Side-chain preferences of a minibinder against ureidoglycolate lyase

A proline in one strand of the target, ureidoglycolate lyase from Alphaproteobacteria, presents its ring to the first helix of a 64-residue minibinder. Around it lie nonpolar side chains and further prolines, with glutamates to one side. All structures and effects described here are computed predictions, and none has been checked by experiment.

Target sequence: MSAPLHATPLTAEAFAPFGDVLEVPTEPGRRVYFDRALANLRPDAPPSLSLILAAPVMGRPVPLVEIERHVFSSQSFVPLAPCRWLVLVAPHGADGGPDLAAARAFLPGPGQGITLKADTWHAPLTVLDTPAPFAIFMWRDWTAADEEIRPMAPLLVAV

Starting binder: LGGIYRYLQRLKEFLAEYQQMLADDDGTDEELLQEIVQEYKDAVARTERKIVRARVAERKARGQ

Predicted structure:
């Protein structure tokens, strides 16, 4: 089996090619906007807000077997309770598919969420250890164009 | 819907490959291979449920 990819702490600098890191301000009353990565590339697609209690992935190293993108929409993931979770992203390869050799794995810190830019290759929401609730926001027109998903040989992530 | 059947087929091919690796394993990677197999099984199950929901929705839209 291949050596695992090591997850690193999520930082705005490291995540910048893929989107925004959402962070709650520490000062009461302060509001921060994270609008730059939000995108809807299909003007008639309505906004879609969903909630999920995500089941955890228990295997270690974490075996990721699916990768997906939303070509026409950004997608935001906001934890609704403290949890450990994993973000895997990959840049585009020469053929437009995911460059898995350049994949990055991140561990979000307390209170961090993300917004993925439109068309960003990423693993599905991956919660560690215990089930965890998330709000997920994107634009959907409820057609096949909302999502492209591919299976892959296991990408093993050490967390 | 045609793309999702192709996706399901590809998942099942990976599942079969790693099931065979688990069967051939001498115990060295047993726990890891079991976890990999489980992730493919879960992905297959999720995809099968998506297909069922999509077929129900398609029938309702067509009045069937």
């Amino acid at each position: 089996m291949s050596a695992p990819l090591h997850a690193t702490p999520l930082t705005a600098e490291a995540f910048a090619p893929f989107g925004d890191v959402l962070e709650v301000p520490t000062e009461p009353g302060r509001r921060v906007y994270f609008d730059r990565a939000l995108a809807n590339l299909r003007p008639d697609a309505p906004p879609s807000l969903s909630l999920i209690l995500a089941a955890p992935v228990m295997g270690r190293p974490v075996p990721l077997v699916e990768i997906e993108r939303h070509v026409f929409s950004s997608q935001s993931f906001v934890p609704l309770a403290p949890c450990r979770w994993l973000v895997l992203v990959a840049p585009h390869g020469a053929d437009g598919g995911p460059d898995l050799a350049a994949a990055r794995a991140f561990l979000p810190g307390p209170g961090q969420g993300i917004t993925l830019k439109a068309d960003t290759w990423h693993a599905p929401l991956t919660v560690l250890d215990t089930p965890a609730p998330f709000a997920i926001f994107m634009w959907r027109d409820w057609t096949a164009a909302d999502e492209e998903i591919r299976p892959m040989a296991p990408l093993l992530v050490a967390v | 819907l045609g793309g999702i059947y192709r996706y399901l087929q590809r998942l099942k091919e990976f599942l079969a490959e790693y099931q065979q690796m688990l069967a051939d394993d001498d115990g060295t990677d047993e726990e890891l291979l079991q976890e990999i197999v489980q992730e493919y099984k879960d992905a297959v199950a999720r995809t099968e449920r998506k297909i069922v929901r999509a077929r129900v929705a398609e029938r309702k839209a067509r009045g069937q």

In the starting model, binder Y7, R10, L11 and F14 surround that proline, P151, while binder Y18 meets target P154. Helix 2 lays L32, I36, E39 and Y40 across the neighbouring nonpolar surface, and its R46 and K50 form salt bridges with target E66 and E147. Each variant carries mutations in the binder and is compared with the parent, the best design up to that point.

I4->F, in helix 1, gives a predicted gain. The isoleucine has no steady target contact, and the phenylalanine only grazes target E147. Elsewhere, binder I36 picks up target M1 and P63, while binder L32 leaves target P61. The larger ring may alter how the binder sits, as its own contact explains little. The mutation is carried forward.

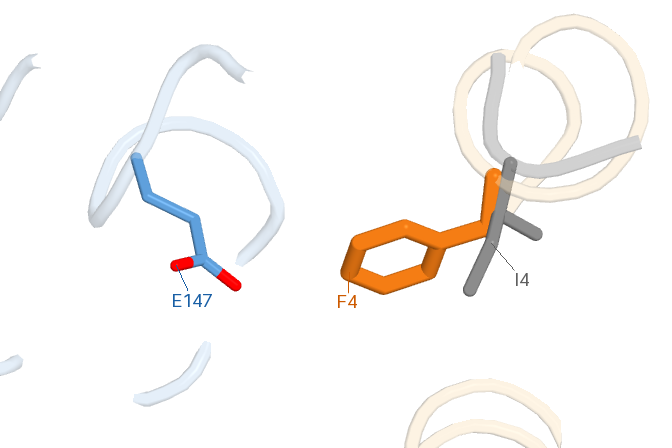
I4->F beside target E147, with the old side chain in gray, the new one in orange and the target in blue. Only one of the repeated predictions is pictured each time, with dashes for its possible hydrogen bonds; the description keeps to bonds found in a majority of the models.

E35->A, in helix 2, also brings a predicted gain. The glutamate lies against target G59 and hydrogen bonds to its backbone, whereas alanine just brushes target G59 and P63. That bond may not repay the cost of confining a flexible, charged side chain. This variant becomes the parent.

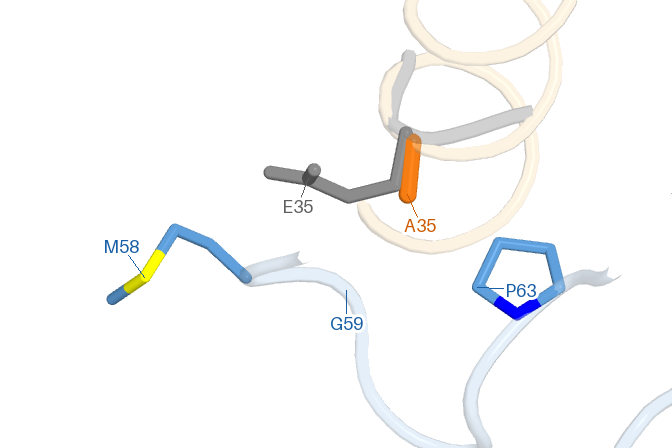
E35->A with target M58, G59 and P63.

With F4->Y, the prediction is essentially unchanged. The added hydroxyl turns a glancing contact with target E147 into a hydrogen bond, which perhaps only replaces bonds that both groups would make with water. The parent keeps F4.

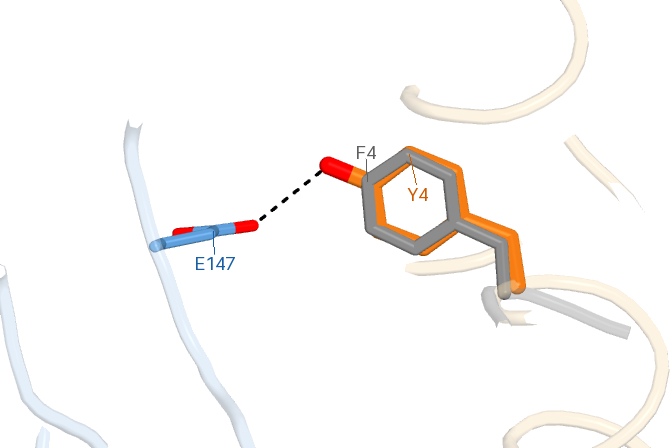
F4->Y next to target E147.

E39->W + Y40->K + K50->M produces a large predicted loss. In the parent's helix 2, E39 rests on target V57, P63 and V65, while Y40 covers target V65 and P154 and hydrogen bonds to the backbone of M152. Binder K50 pairs with target E147 and touches I149. The variant cannot be placed reliably, so its contacts are unknown. Added bulk, a charge on nonpolar surface and the removal of a salt bridge could each contribute, and none of the mutations is kept.

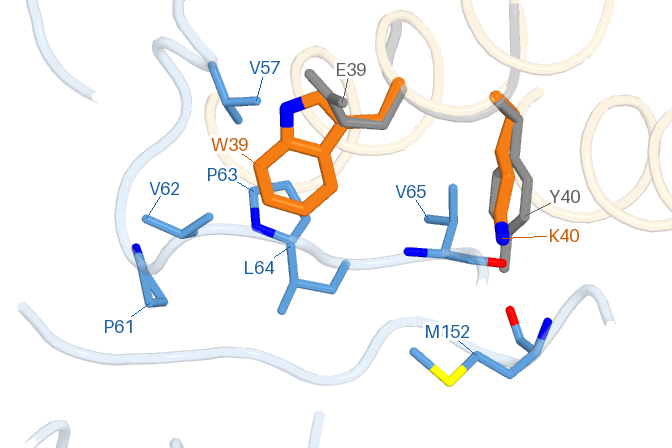
Y40->K + E39->W laid onto the parent's pose, near target V57, P63, V65 and M152.

M21->K yields a predicted gain. Neither side chain makes steady contact with the target from this position in helix 1, so the contacts do not explain the result. Lysine may simply suit a solvent-facing position better. K21 joins the parent.

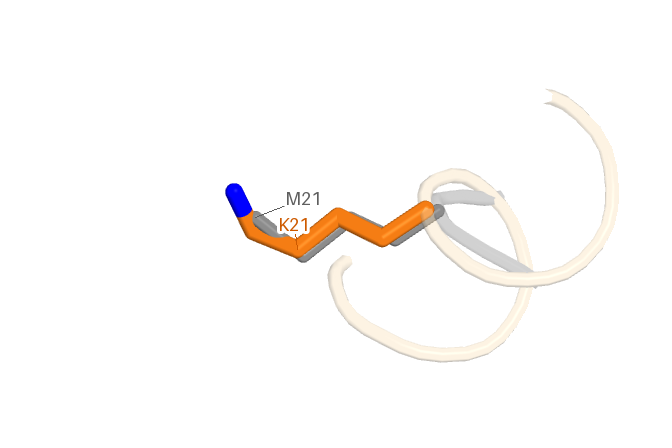
M21->K, with no target residue near enough to be drawn.

Y5->E + Y7->S + K60->R gives a further predicted gain. Binder positions 5 and 60 have no steady target contact before or after. Binder Y7 hydrogen bonds to target E66 and spreads over I149, R150 and P151; serine bonds instead to the backbone of target I149 and stays against I149 and P151. Binder F4 now settles onto target A144, E147 and I149, while binder L32, E39 and A43 lose contact with target P61, P63 and E66, respectively. A smaller residue 7 may let helix 1 approach more closely, although no single mutation can be credited. All three are carried forward.

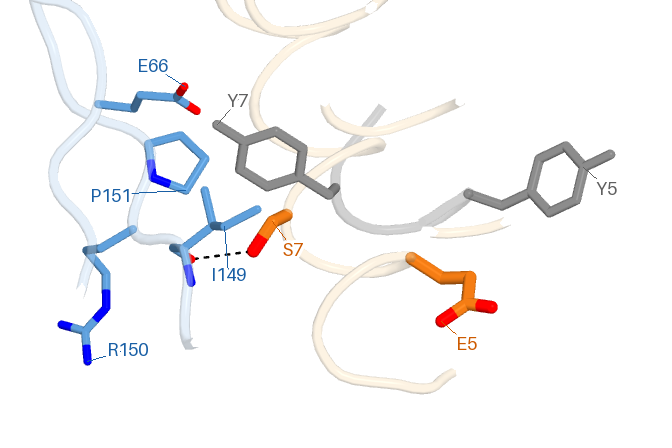
Y7->S + Y5->E with target E66, I149, R150 and P151.

F4->L + Y40->R + R46->L leads to a large predicted loss. It removes the ring lying on target A144, E147 and I149, the tyrosine covering target V65 and P154, and the salt bridge to target E66. No dependable binding arrangement emerges. Arginine plausibly fits the nonpolar patch poorly, but its effect cannot be separated from the others. The parent stands.

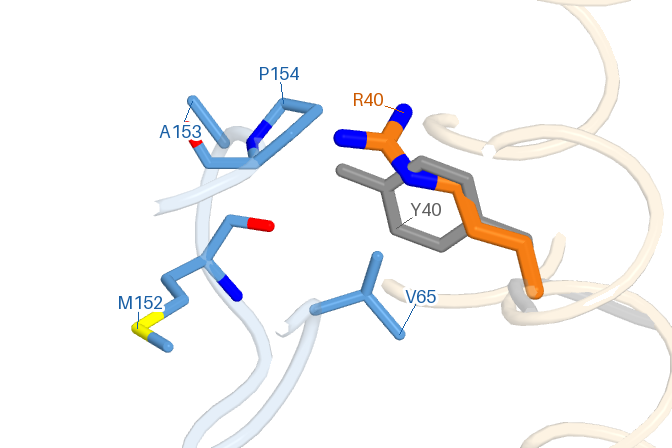
Y40->R laid onto the parent's pose, with target V65, M152, A153 and P154.

S7->A is predicted to be neutral. Alanine gives up the hydrogen bond to the backbone of target I149 but still lies against I149 and P151, suggesting that a small side chain serves here with or without a hydroxyl. S7 is retained.

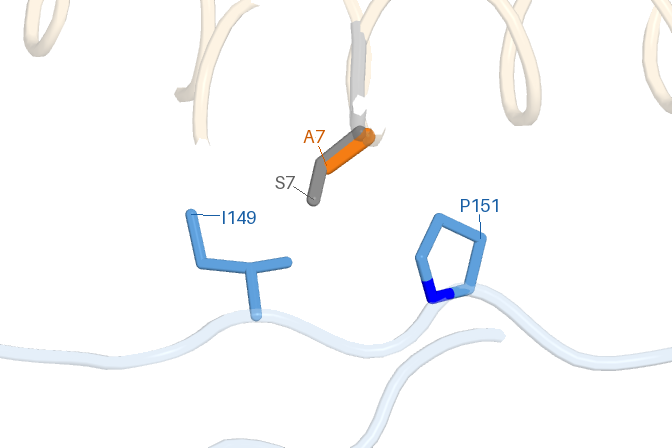
S7->A against target I149 and P151.

For F4->D + F14->A + A35->G, the result is a predicted loss. Aspartate only skims target A144 and E147, where the ring was well seated, and alanine gives up the contacts of binder F14 with target P151, M152 and A153. Glycine, like the alanine it replaces, hardly reaches target G59 and P63. Binder K50 loses its salt bridges to target E68 and E147, and binder S7 its packing against target I149. New contacts from binder E39, A43 and R46 to target P63, E66 and P124, respectively, do not compensate. Repulsion between acids, reduced packing and a helix loosened by glycine are all possible causes. The variant is dropped.

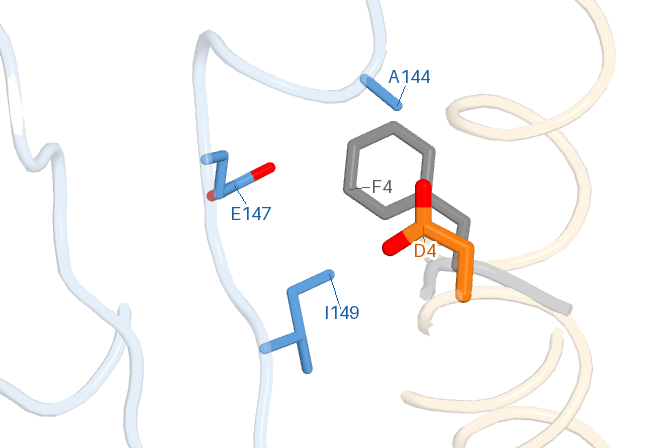
F4->D with target A144, E147 and I149.

L32->V makes little predicted difference. Leucine reaches target M1 and L156 from helix 2, whereas the shorter valine keeps only a faint contact with M1, and binder E39 regains target P63. Packing at this end of the interface seems to contribute little. L32 stays.

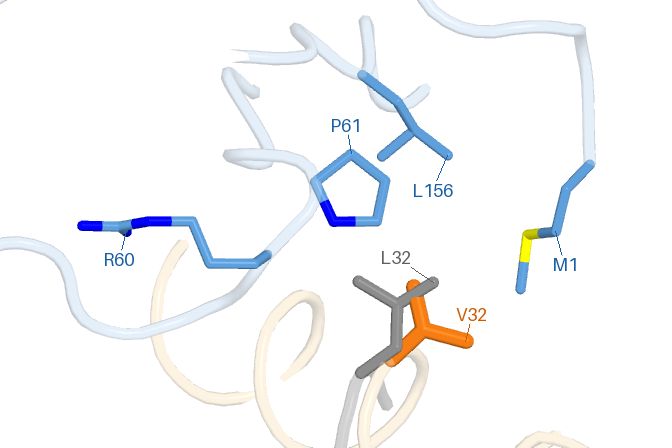
L32->V near target M1, R60, P61 and L156.

Y40->F shows neither a predicted gain nor a loss. Phenylalanine still covers target V65 and P154 but cannot hydrogen bond to the backbone of target M152. Because only the hydroxyl is removed, the comparison suggests that any important contribution from this position comes from the ring. The parent keeps Y40.

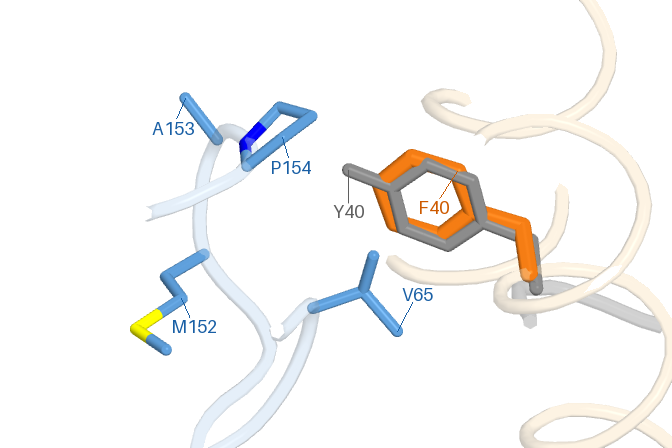
Y40->F among target V65, M152, A153 and P154.

L11->F leaves the prediction about level. Leucine touches target P151 from helix 1, and phenylalanine extends to target E66 and I149 as well. There appears to be room for a ring, but the wider contact brings no evident benefit and the mutation is not adopted.

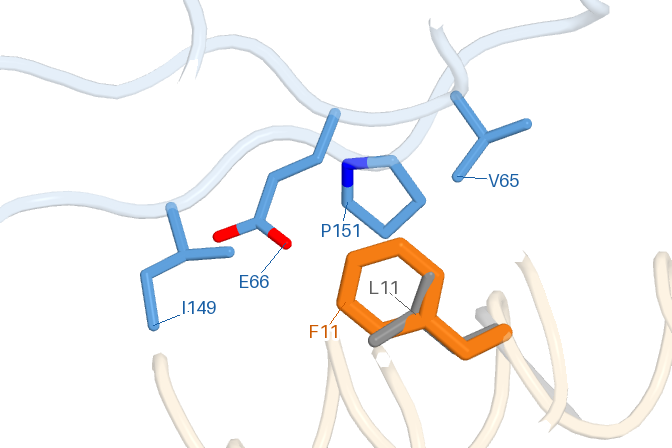
L11->F with target V65, E66, I149 and P151.

L11->A is likewise neutral in the model. Even a methyl group preserves the contact with target P151. With alanine, leucine and phenylalanine faring alike, size seems to matter little here, and L11 remains.

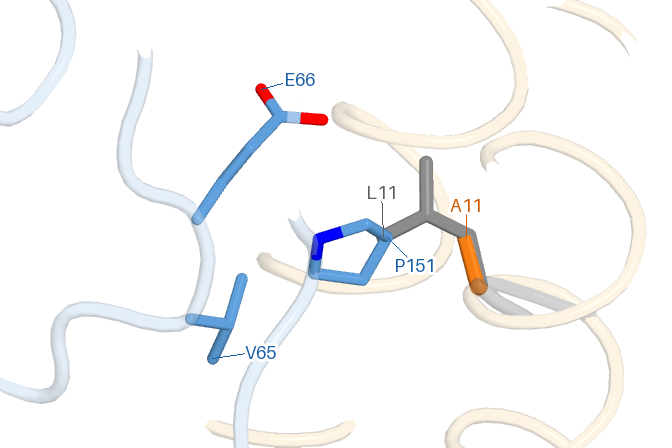
L11->A with target V65, E66 and P151.

Y40->R + R46->H + T47->S causes a large predicted loss. In the parent, these helix 2 residues supply the ring over target V65 and P154, the salt bridge to target E66 and a light touch on target E66 and I149. The variant's position on the target is too uncertain to assign contacts. A charge replacing the ring and a shorter, mostly uncharged histidine at position 46 are both plausible causes. The parent is unchanged.

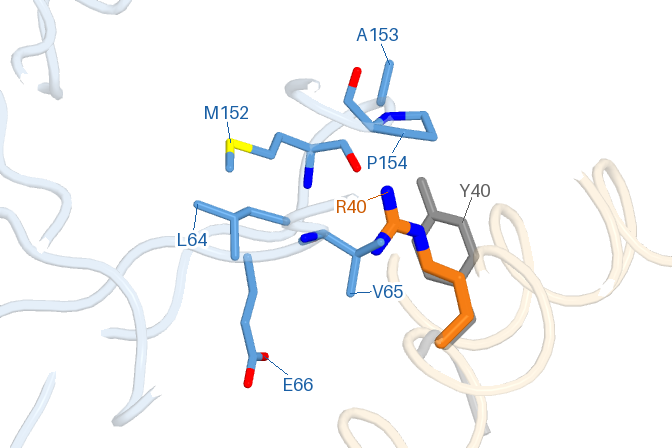
Y40->R laid onto the parent's pose, near target V65, E66, M152 and P154.

S7->A + F14->L + E39->Q has no appreciable predicted effect. Alanine again keeps its packing without the bond to target I149. Leucine only brushes target P151 and M152, where phenylalanine covers P151 through A153. Glutamine keeps the glutamate's contacts with target V57 and V65 and adds P63. The charge at binder position 39 thus looks dispensable, though opposing effects could cancel. None of these mutations is carried forward.

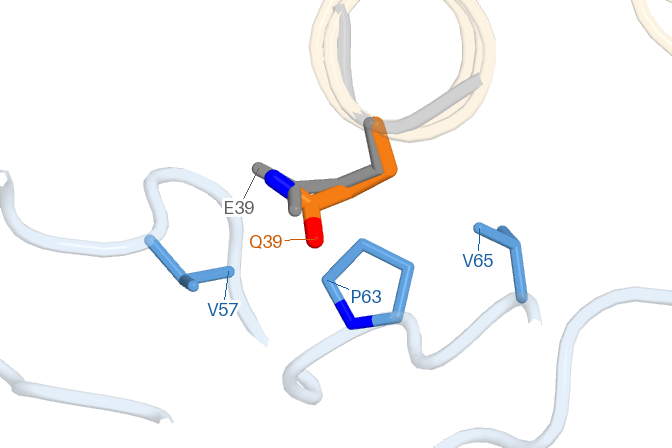
E39->Q beside target V57, P63 and V65.

F14->Q + L33->F + Y40->P results in a large predicted loss. Binder L33 scarcely contacts target M1 in the parent, but F14 and Y40 together cover target P151 through P154. The model finds no reliable placement for the variant. Both of those rings are gone, and proline, which lacks a backbone amide hydrogen, may also distort helix 2. The causes cannot be separated, and the variant is set aside.

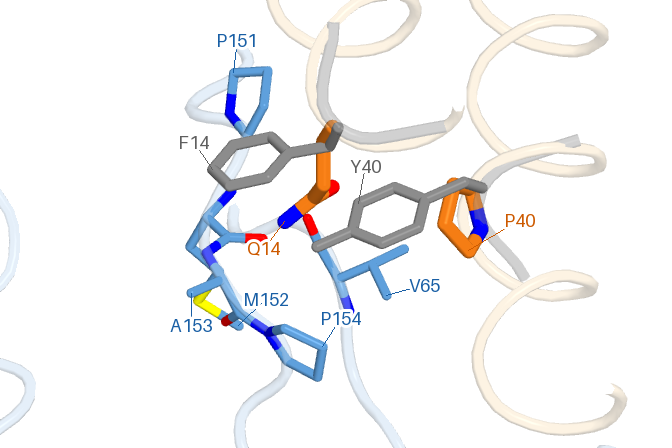
Y40->P + F14->Q laid onto the parent's pose, with target V65 and P151 through P154.

F14->L alone is predicted to match the parent. Leucine stays on target P151 while giving up M152 and A153, so a smaller nonpolar side chain appears sufficient. F14 is kept.

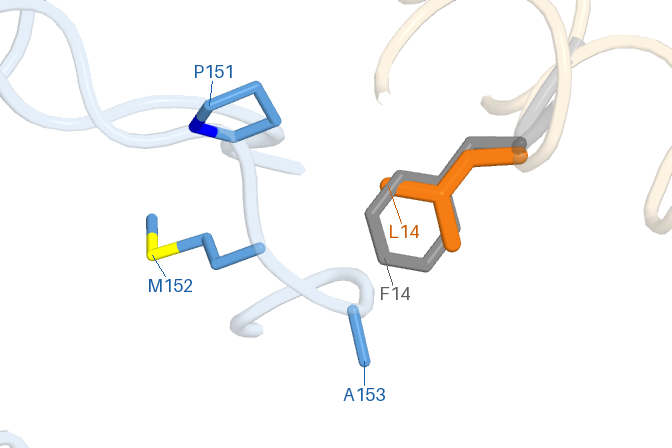
F14->L against target P151, M152 and A153.

E39->S brings no clear predicted change. Serine loses target V57, keeps V65 and hydrogen bonds to the backbone of target P63, while binder L32 regains target P61. This supports the inference that position 39, which faces nonpolar side chains, has no need of a charge. The parent retains E39.

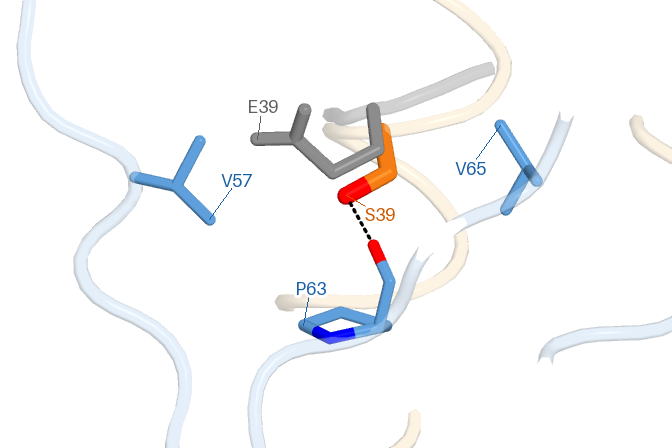
E39->S with target V57, P63 and V65.

F4->Y, now made in the parent containing S7, again comes out even in the prediction. Tyrosine preserves the ring's contacts with target A144, E147 and I149 and adds a hydrogen bond to E147. The hydroxyl seems to offer no net advantage even with the ring well seated, so F4 stays.

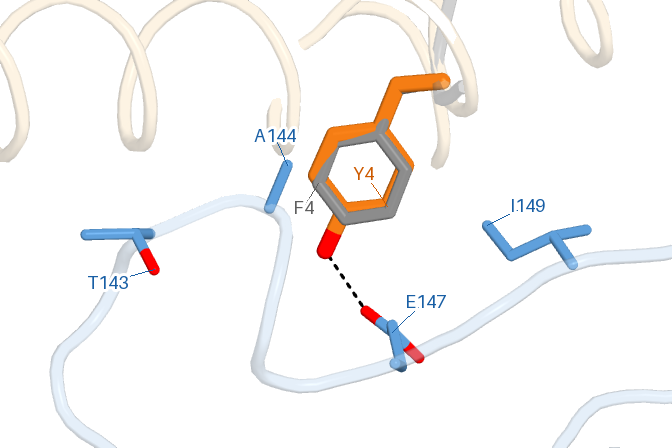
F4->Y with target T143, A144, E147 and I149.

The best design overall is I4->F + Y5->E + Y7->S + M21->K + E35->A + K60->R, a large predicted gain over the start, with a confidently modelled interface.

Final binder: LGGFERSLQRLKEFLAEYQQKLADDDGTDEELLQAIVQEYKDAVARTERKIVRARVAERRARGQ

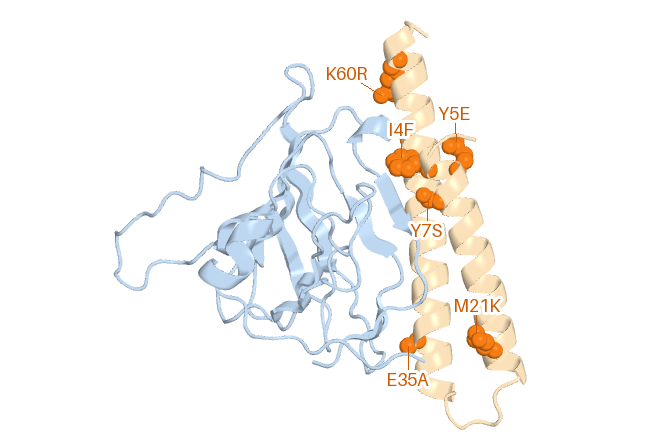
The final complex, with the target in pale blue, the binder in pale orange and the side chains that differ from the start as orange spheres.

Against this target, the predictions favor nonpolar cover over V65 and the stretch from I149 to P154. On binder helix 1, that means an aromatic ring at position 4, a small residue such as serine or alanine at 7, and phenylalanine or leucine at 14, with lysine preferred to methionine at 21, off the interface. On helix 2, they favor tyrosine or phenylalanine at 40 and alanine over glutamate at 35. Binder R46 and K50 complement target E66, E68 and E147, although neither is varied alone. Also untested are binder R10, Y18 and I36 on the target's prolines, and binder R53, A54, A57 and E58 on target W142 and T143.

Binder positions 11, 32 and 39 tolerate the substitutions tried, and adding or removing a single hydroxyl's hydrogen bond changes little. The predictions disfavor combinations that put a positive charge or proline at position 40 and, less severely, one that strips the rings from 4 and 14 while placing glycine in helix 2.